# Nanobody replacements against a Paraeggerthella histidine kinase

The target is a histidine kinase from Paraeggerthella, possibly a single domain of it.

Target sequence: MALDNTELAKSGIDYVEAMERFGNNEDLYLRLAVKFLDDPHFSELQKAMDREDIEGSQREAHSLKGVAGNLSFKDLYRAACKMNEVLNASDMDAAWELMPDTQDAYDRVCDALRKIS

Starting nanobody, numbered sequentially: QVQLVESGGGSVQAGGSLRLSCAASGQTAYIRVSGWFRQAPGKEREGVAALAWKSGDTYYADSVKGRFTVSLDNAKNTVYLQMNSLKPEDTALYYCAAANSKRGDLLDESVYKYWGQGTQVTVSA

A model of the two together, with the target as the first chain:
């Protein structure tokens, strides 16, 4: 299955960076990236925020940032960085204000990954 | 983003009742507060009622307390404004608004990010 770098870039997946990071091992990258469809951190972040669990929210945002960074999901990584930053300041209102953009970035990545898998 | 569509406006005689609805669609999971605003001809838009989605807490302008009730049907993502004992001075274009946070005075329009197009309420003497 051939990957389309232009389509992936529109979805916030920096495939060029990913191949540099993964030594051009496309099969390894695909295997790890597709597993993100089962990654619970975005869903768990929303749940933690709903129950006003600051510490849980901080952990989930941190984890989402880490996974997005490792897989070169650049837009989601940027959104998760902002989320992590405001949650580290215990500003739950700011975190809620960021959720629409974070969901948009998350959904774009997931939609692209579904087309590949 | 969030789209808001008001309905239920109309004409009624003084003393009558109307129920306005505001159906929300899109990213509704992130709505924290809803508000109702109104603008009468030649006047500034003013906050009428507000509701916090999680707690259910409600807030009212003094001019409508005891006559208007705001409520939420979470399953339908729809906010209602029940308007009883209507007066000619309640005549206005009524707007539904929503925000992703509860920061500030919930009857202040600056809190709100998403707005409907408005529904007309006319109360005749």
């Amino acid at each position: 299955m051939a990957l389309d770098n232009t389509e992936l870039a529109k979805s916030g997946i920096d495939y060029v960076e990913a191949m540099e990071r993964f030594g051009n091992n496309e099969d390894l990258y695909l295997r790890l990236a597709v597993k993100f469809l089962d990654d619970p951190h975005f869903s768990e972040l929303q749940k933690a925020m709903d129950r006003e669990d600051i510490e849980g929210s901080q952990r989930e945002a941190h984890s989402l940032k880490g996974v997005a960074g490792n897989l070169s999901f650049k837009d989601l990584y940027r959104a998760a960085c902002k989320m992590n930053e405001v949650l580290n300041a215990s500003d739950m209102d700011a975190a809620w204000e960021l959720m629409p953009d974070t969901q948009d970035a998350y959904d774009r990545v997931c939609d692209a990954l579904r087309k590949i898998s | 983003q969030v789209q808001l569509v008001e309905s239920g406006g109309g004409s009624v005689q003084a003393g009558g009742s109307l129920r306005l609805s505001c159906a929300a669609s899109g990213q509704t999971a992130y709505i924290r507060v809803s508000g109702w605003f109104r603008q009468a001809p030649g006047k500034e838009r003013e906050g009428v009622a507000a509701l916090a989605w999680k707690s259910g807490d409600t807030y009212y302008a003094d001019s409508v307390k005891g006559r208007f009730t705001v409520s939420l049907d979470n399953a339908k993502n729809t906010v209602y404004l029940q308007m009883n004992s209507l007066k000619p001075e309640d005549t206005a274009l009524y707007y539904c608004a929503a925000a992703n946070s509860k920061r500030g005075d919930l009857l202040d329009e600056s809190v709100y990010k998403y707005w409907g197009q408005g529904t007309q309420v006319t109360v005749s003497a």

All structures and binding effects here are computed predictions, not measurements.

## Step 1: Tyr30Val + Arg103His

Problem: Is Tyr30Val + Arg103His bad news for predicted binding?

Solution: Yes, very bad news. In the starting baseline, CDR1's Tyr30 lies against target Gln46, Trp96, Met99, Pro100 and Gln103, hydrogen-bonding to the last. CDR3's Arg103 forms salt bridges with target Asp91 and Glu97. The variant has no reliable pose, and either replacement could be responsible.

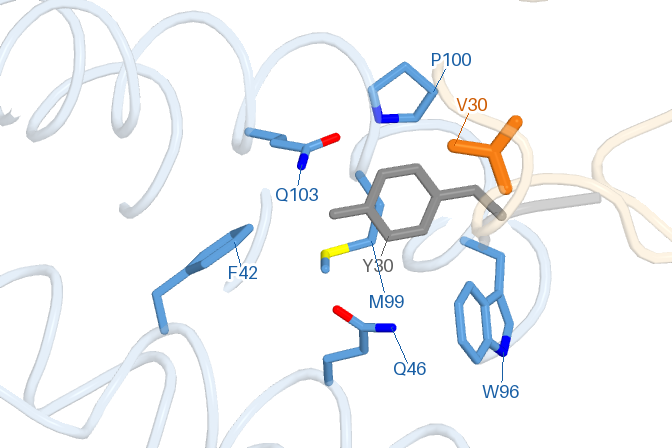
Tyr30Val overlaid on the baseline pose near Trp96 and Met99, with the old side chain gray, the new orange and target residues blue. Dashes in these pictures mark polar contacts in a single prediction; only those that persist from model to model count as bonds in the text.

## Step 2: Tyr30Leu

Problem: Is Tyr30Leu a predicted improvement or regression over the baseline?

Solution: A large regression. This replacement alone leaves no dependable pose. Leucine is hydrophobic, but the site probably needs tyrosine's broad ring and hydrogen-bonding hydroxyl.

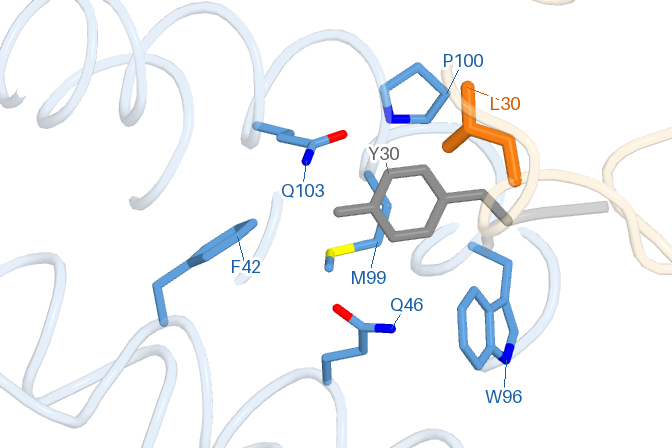
Tyr30Leu overlaid on the baseline pose, with target Trp96, Met99 and Gln103.

## Step 3: Ala99Lys + Leu106Tyr

Problem: How does modelled binding shift, if at all, with Ala99Lys + Leu106Tyr?

Solution: It shifts upward, and both replacements enter the baseline. Neither CDR3 position steadily touches the target, before or after, so the effect may be indirect. The binder's Gln1 gains hydrogen bonds to target Asp101 and Asp104, and its Asn100 meets target Pro100, while its Gln27 loses a hydrogen bond to target Gln103.

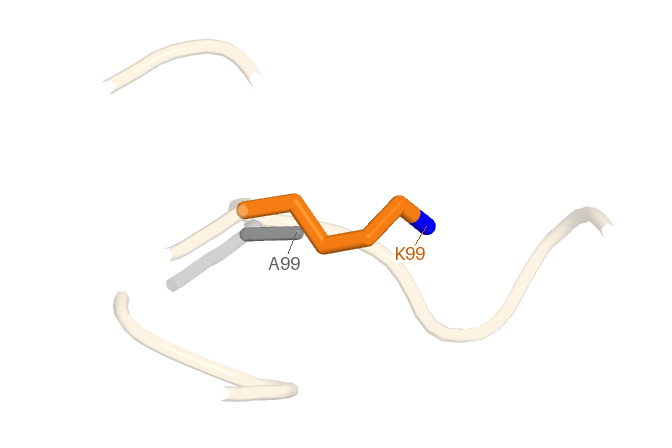
Ala99Lys, with no target residue close enough to draw.

## Step 4: Tyr30Pro + Arg103Tyr

Problem: Would you expect Tyr30Pro + Arg103Tyr to loosen the binder's hold?

Solution: Yes, the predicted hold loosens sharply, with no trustworthy pose. Proline removes the aromatic ring at 30, and tyrosine at 103 cannot reproduce the salt bridge to target Asp91. Given step 2, losing Tyr30 may be enough.

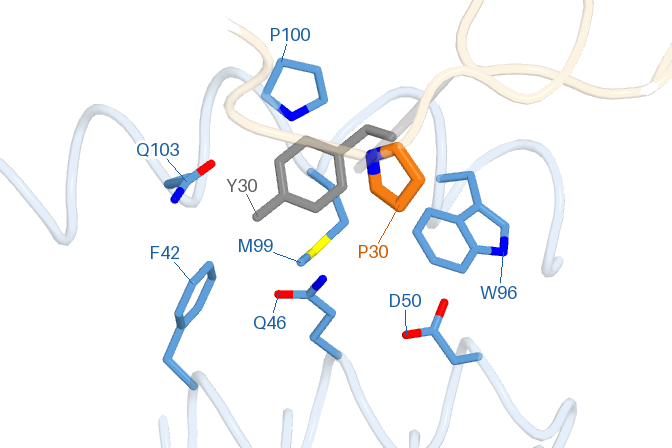
Tyr30Pro overlaid on the baseline pose, with target Gln46, Trp96 and Pro100.

## Step 5: Ala29Arg + Lys54Arg + Tyr114Ser

Problem: Does Ala29Arg + Lys54Arg + Tyr114Ser spell trouble for computed binding?

Solution: Yes, it falls behind the baseline. In CDR1, Arg29 reaches further than alanine, resting on target Gln46 and pairing with Asp50. In CDR2, Arg54 trades lysine's salt bridge to target Glu52 for one to Asp50, and touches Trp96. In CDR3, Ser114 loses tyrosine's faint contact with target Pro100. The two arginines may compete for Asp50, but no cause is isolated.

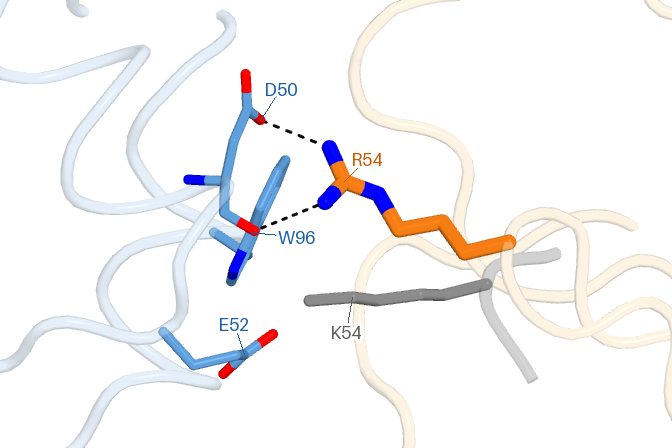
Lys54Arg, with target Asp50, Glu52 and Trp96.

## Step 6: Gln27Ser + Ser101Tyr

Problem: For predicted binding, is Gln27Ser + Ser101Tyr an advance or a setback?

Solution: A major setback, leaving no reliable pose. CDR1's Gln27 hydrogen-bonds to target Asp104 and the Pro100 backbone, while CDR3's Ser101 sits against target Asp93 and Glu97. Serine may be too short for the first job, or tyrosine too bulky for the second.

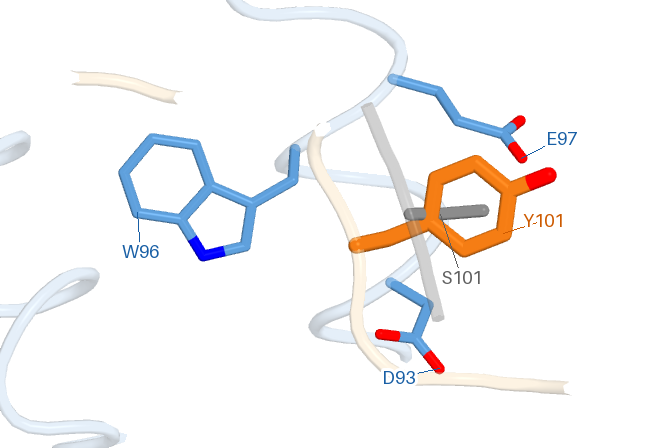
Ser101Tyr, with target Asp93, Trp96 and Glu97.

## Step 7: Thr28Ser + Ala29Arg + Asn100Ser

Problem: Which way, if either, does Thr28Ser + Ala29Arg + Asn100Ser move predicted binding?

Solution: Upward, giving a new baseline. Arg29 again meets target Gln46 and Asp50, this time with Lys54 retained. Ser100 lies against target Trp96 and Glu97, whereas asparagine touched Pro100. Position 28 has no steady contact either way. The binder's Arg32 also gains a salt bridge to target Asp93. Better charge pairing is a plausible explanation, though the three replacements share the credit.

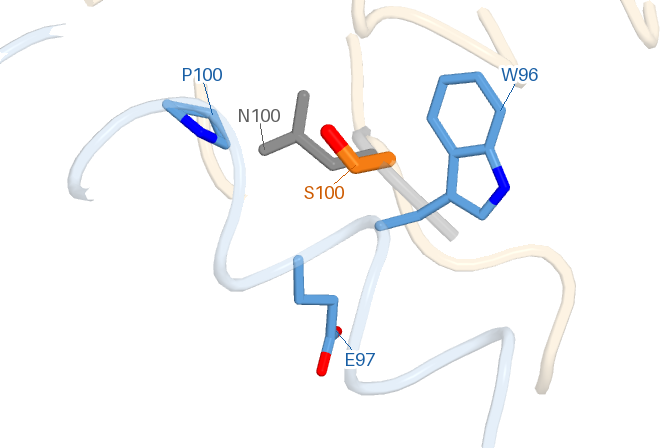
Asn100Ser, with target Trp96, Glu97 and Pro100.

## Step 8: Lys54Tyr

Problem: Should Lys54Tyr slacken the modelled grip?

Solution: Yes, it slackens, so Lys54 stays. Lysine pairs with target Glu52, whereas uncharged tyrosine finds no lasting partner. The binder's Arg29 and Arg32 also lose their salt bridges to target Asp50 and Asp93, suggesting that lysine steadies the wider interface.

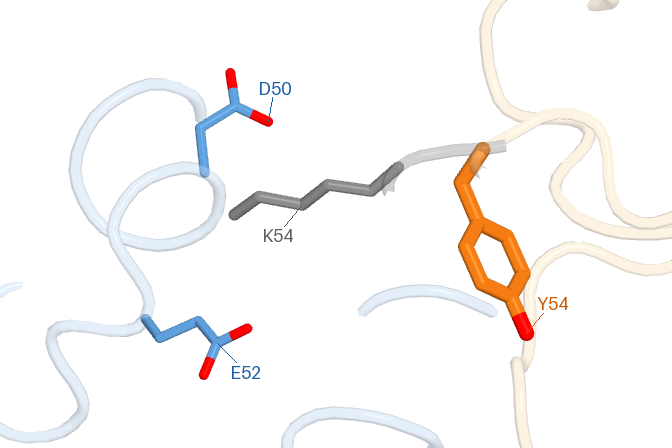
Lys54Tyr, with target Asp50 and Glu52.

## Step 9: Arg29Leu + Lys54Gly

Problem: Is Arg29Leu + Lys54Gly unwelcome news for predicted binding?

Solution: Yes, decidedly. The salt bridges to target Asp50 and Glu52 disappear, and neither new residue keeps steady contact. New backbone hydrogen bonds from CDR3 to target Glu97 apparently cannot make up for two lost positive charges.

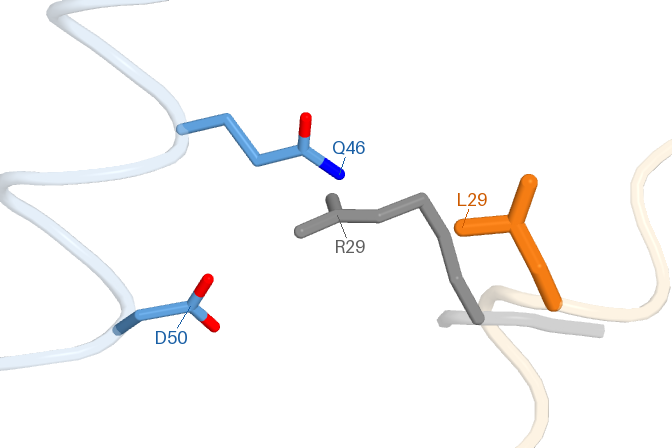
Arg29Leu, with target Gln46 and Asp50.

## Step 10: Ser28Thr

Problem: Does Ser28Thr improve on the baseline's computed binding, or regress?

Solution: It improves, and the restored threonine joins the baseline. Neither residue at this CDR1 position holds a steady contact, so the contacts do not explain the gain.

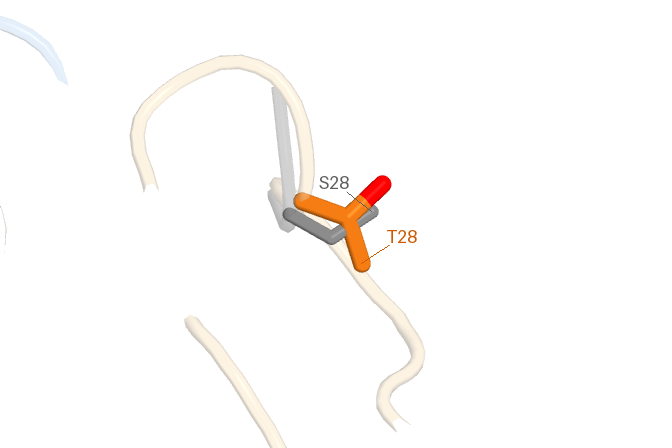
Ser28Thr, with no target residue close enough to draw.

## Step 11: Ala52Glu + Ser100Phe + Tyr106Leu

Problem: What happens to predicted binding with Ala52Glu + Ser100Phe + Tyr106Leu?

Solution: It drops steeply, and the baseline stands. Binder positions 52, in CDR2, and 106 remain without steady contacts. Phe100 presses on target Glu97 and Pro100, which serine now only grazes. Meanwhile the binder's Gln1 loses its hydrogen bonds, and its Arg32 switches from target Asp93 to target Glu52. The ring may nudge the binder out of place, but its role is not isolated.

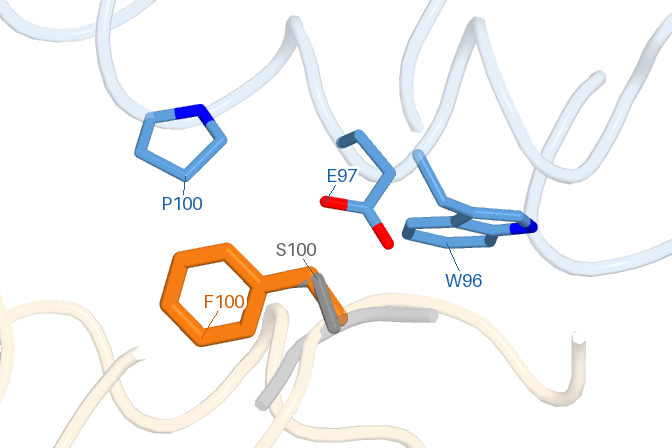
Ser100Phe, with target Trp96, Glu97 and Pro100.

## Step 12: Ser100Asp + Ser101Gly

Problem: Would you expect Ser100Asp + Ser101Gly to weaken the hold?

Solution: Yes, the modelled hold weakens greatly. Asp100 puts a negative charge against target Glu97, which is probably repulsive, and Gly101 gives up serine's hydrogen bond to target Asp93. The binder's Gln1 and Gln27 also lose their bonds to target Asp104.

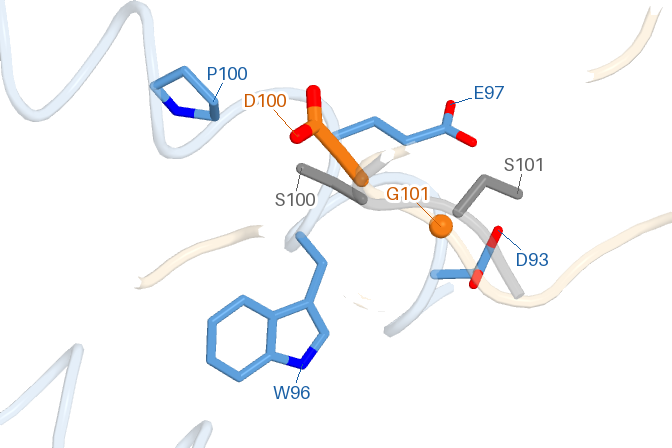
Ser100Asp + Ser101Gly, with target Asp93, Trp96 and Glu97.

## Step 13: Gln27Glu + Ser100Arg

Problem: Is Gln27Glu + Ser100Arg bad news for computed binding?

Solution: Yes, very. Arg100 gains a salt bridge to target Glu97, but Glu27 loses glutamine's hydrogen bonds and brings a like charge near target Asp104. The pose shifts, and the binder's Arg29 leaves target Gln46 for Pro100 and Asp104. Repulsion at 27 or bulk at 100 could be responsible.

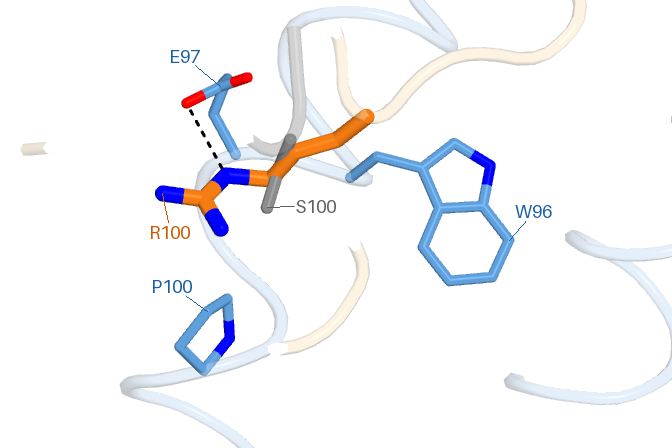
Ser100Arg, with target Trp96, Glu97 and Pro100.

## Step 14: Lys113Tyr

Problem: Is Lys113Tyr a predicted gain or loss against the baseline?

Solution: A large loss. Both side chains at this CDR3 position merely brush target Glu97, so contacts offer no explanation. Lysine may supply longer-range attraction to the acidic surface.

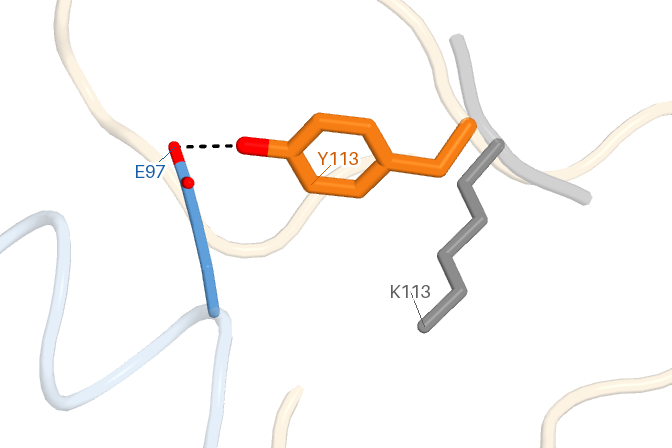
Lys113Tyr, with target Glu97.

## Step 15: Tyr30Lys + Ser101Gln + Arg103His

Problem: How, if at all, does modelled binding respond to Tyr30Lys + Ser101Gln + Arg103His?

Solution: It falls sharply, and no credible pose remains. The variant removes the ring lying on target Trp96, the serine bonded to target Asp93 and the arginine bridging target Asp91 and Asp93. Positive charge at 30 does not appear to substitute for the ring, though the other replacements cloud that reading.

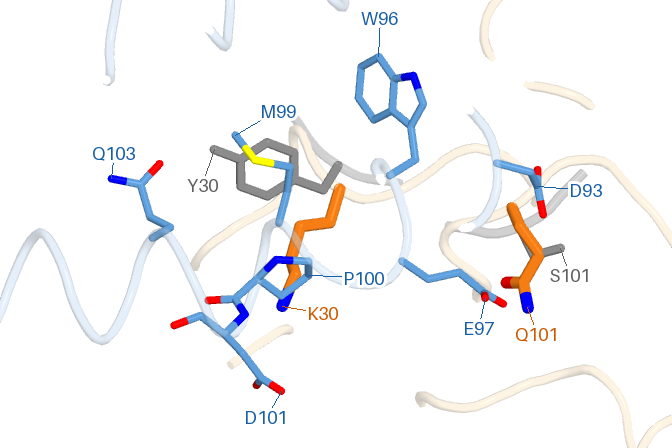
Tyr30Lys + Ser101Gln overlaid on the baseline pose, with target Asp93, Trp96 and Glu97.

## Step 16: Lys54Glu + Ser101His

Problem: Is Lys54Glu + Ser101His likely to loosen the predicted hold?

Solution: Yes, severely, with no dependable pose. Glutamate reverses the charge that paired with target Glu52, and histidine may crowd serine's place beside target Asp93 and Glu97. Either could contribute.

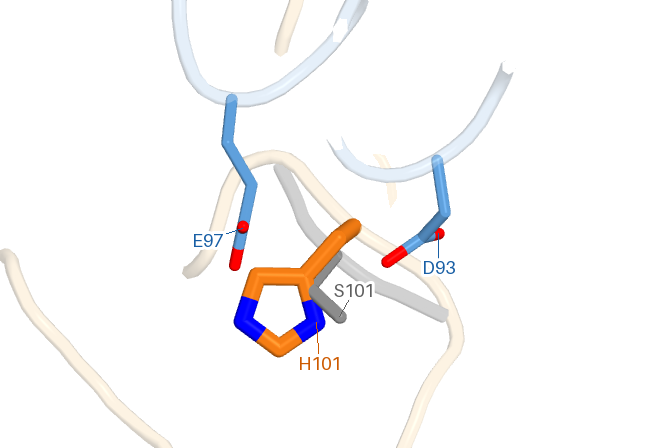
Ser101His overlaid on the baseline pose, with target Asp93 and Glu97.

## The final design and what the target wants

The best design is the baseline from step 10, carrying Ala29Arg + Ala99Lys + Asn100Ser + Leu106Tyr. Its interface is confidently modelled, and its predicted binding is far better than the start's.

Final sequence: QVQLVESGGGSVQAGGSLRLSCAASGQTRYIRVSGWFRQAPGKEREGVAALAWKSGDTYYADSVKGRFTVSLDNAKNTVYLQMNSLKPEDTALYYCAAKSSKRGDYLDESVYKYWGQGTQVTVSA

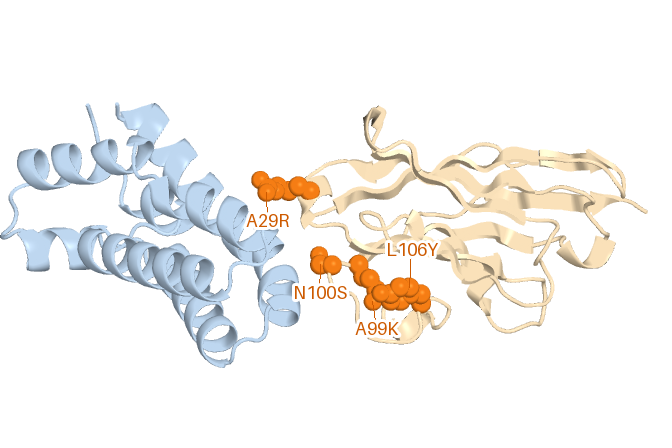
The final complex, with the target pale blue, the binder pale orange and side chains that differ from the start as orange spheres.

The predictions favor an aromatic anchor surrounded by partners for the target's acidic residues. Binder Tyr30 covers the helical patch of target Trp96, Met99 and Pro100 while hydrogen-bonding to Gln46 and Gln103. Binder Arg29, Arg32, Lys54 and Arg103 pair with target Asp50, Asp93, Glu52, and both Asp91 and Asp93, respectively. Neutral glutamines at binder positions 1 and 27 hydrogen-bond to target Asp104.

Small polar serines appear to suit binder positions 100 and 101, although that evidence comes from combined replacements. The models also favor keeping the binder's Thr28, Lys113 and the Lys99 and Tyr106 pair, despite little direct contact. They argue against replacing Tyr30, stripping positive charges, placing acidic side chains beside the target's own, or adding bulk at 100 and 101.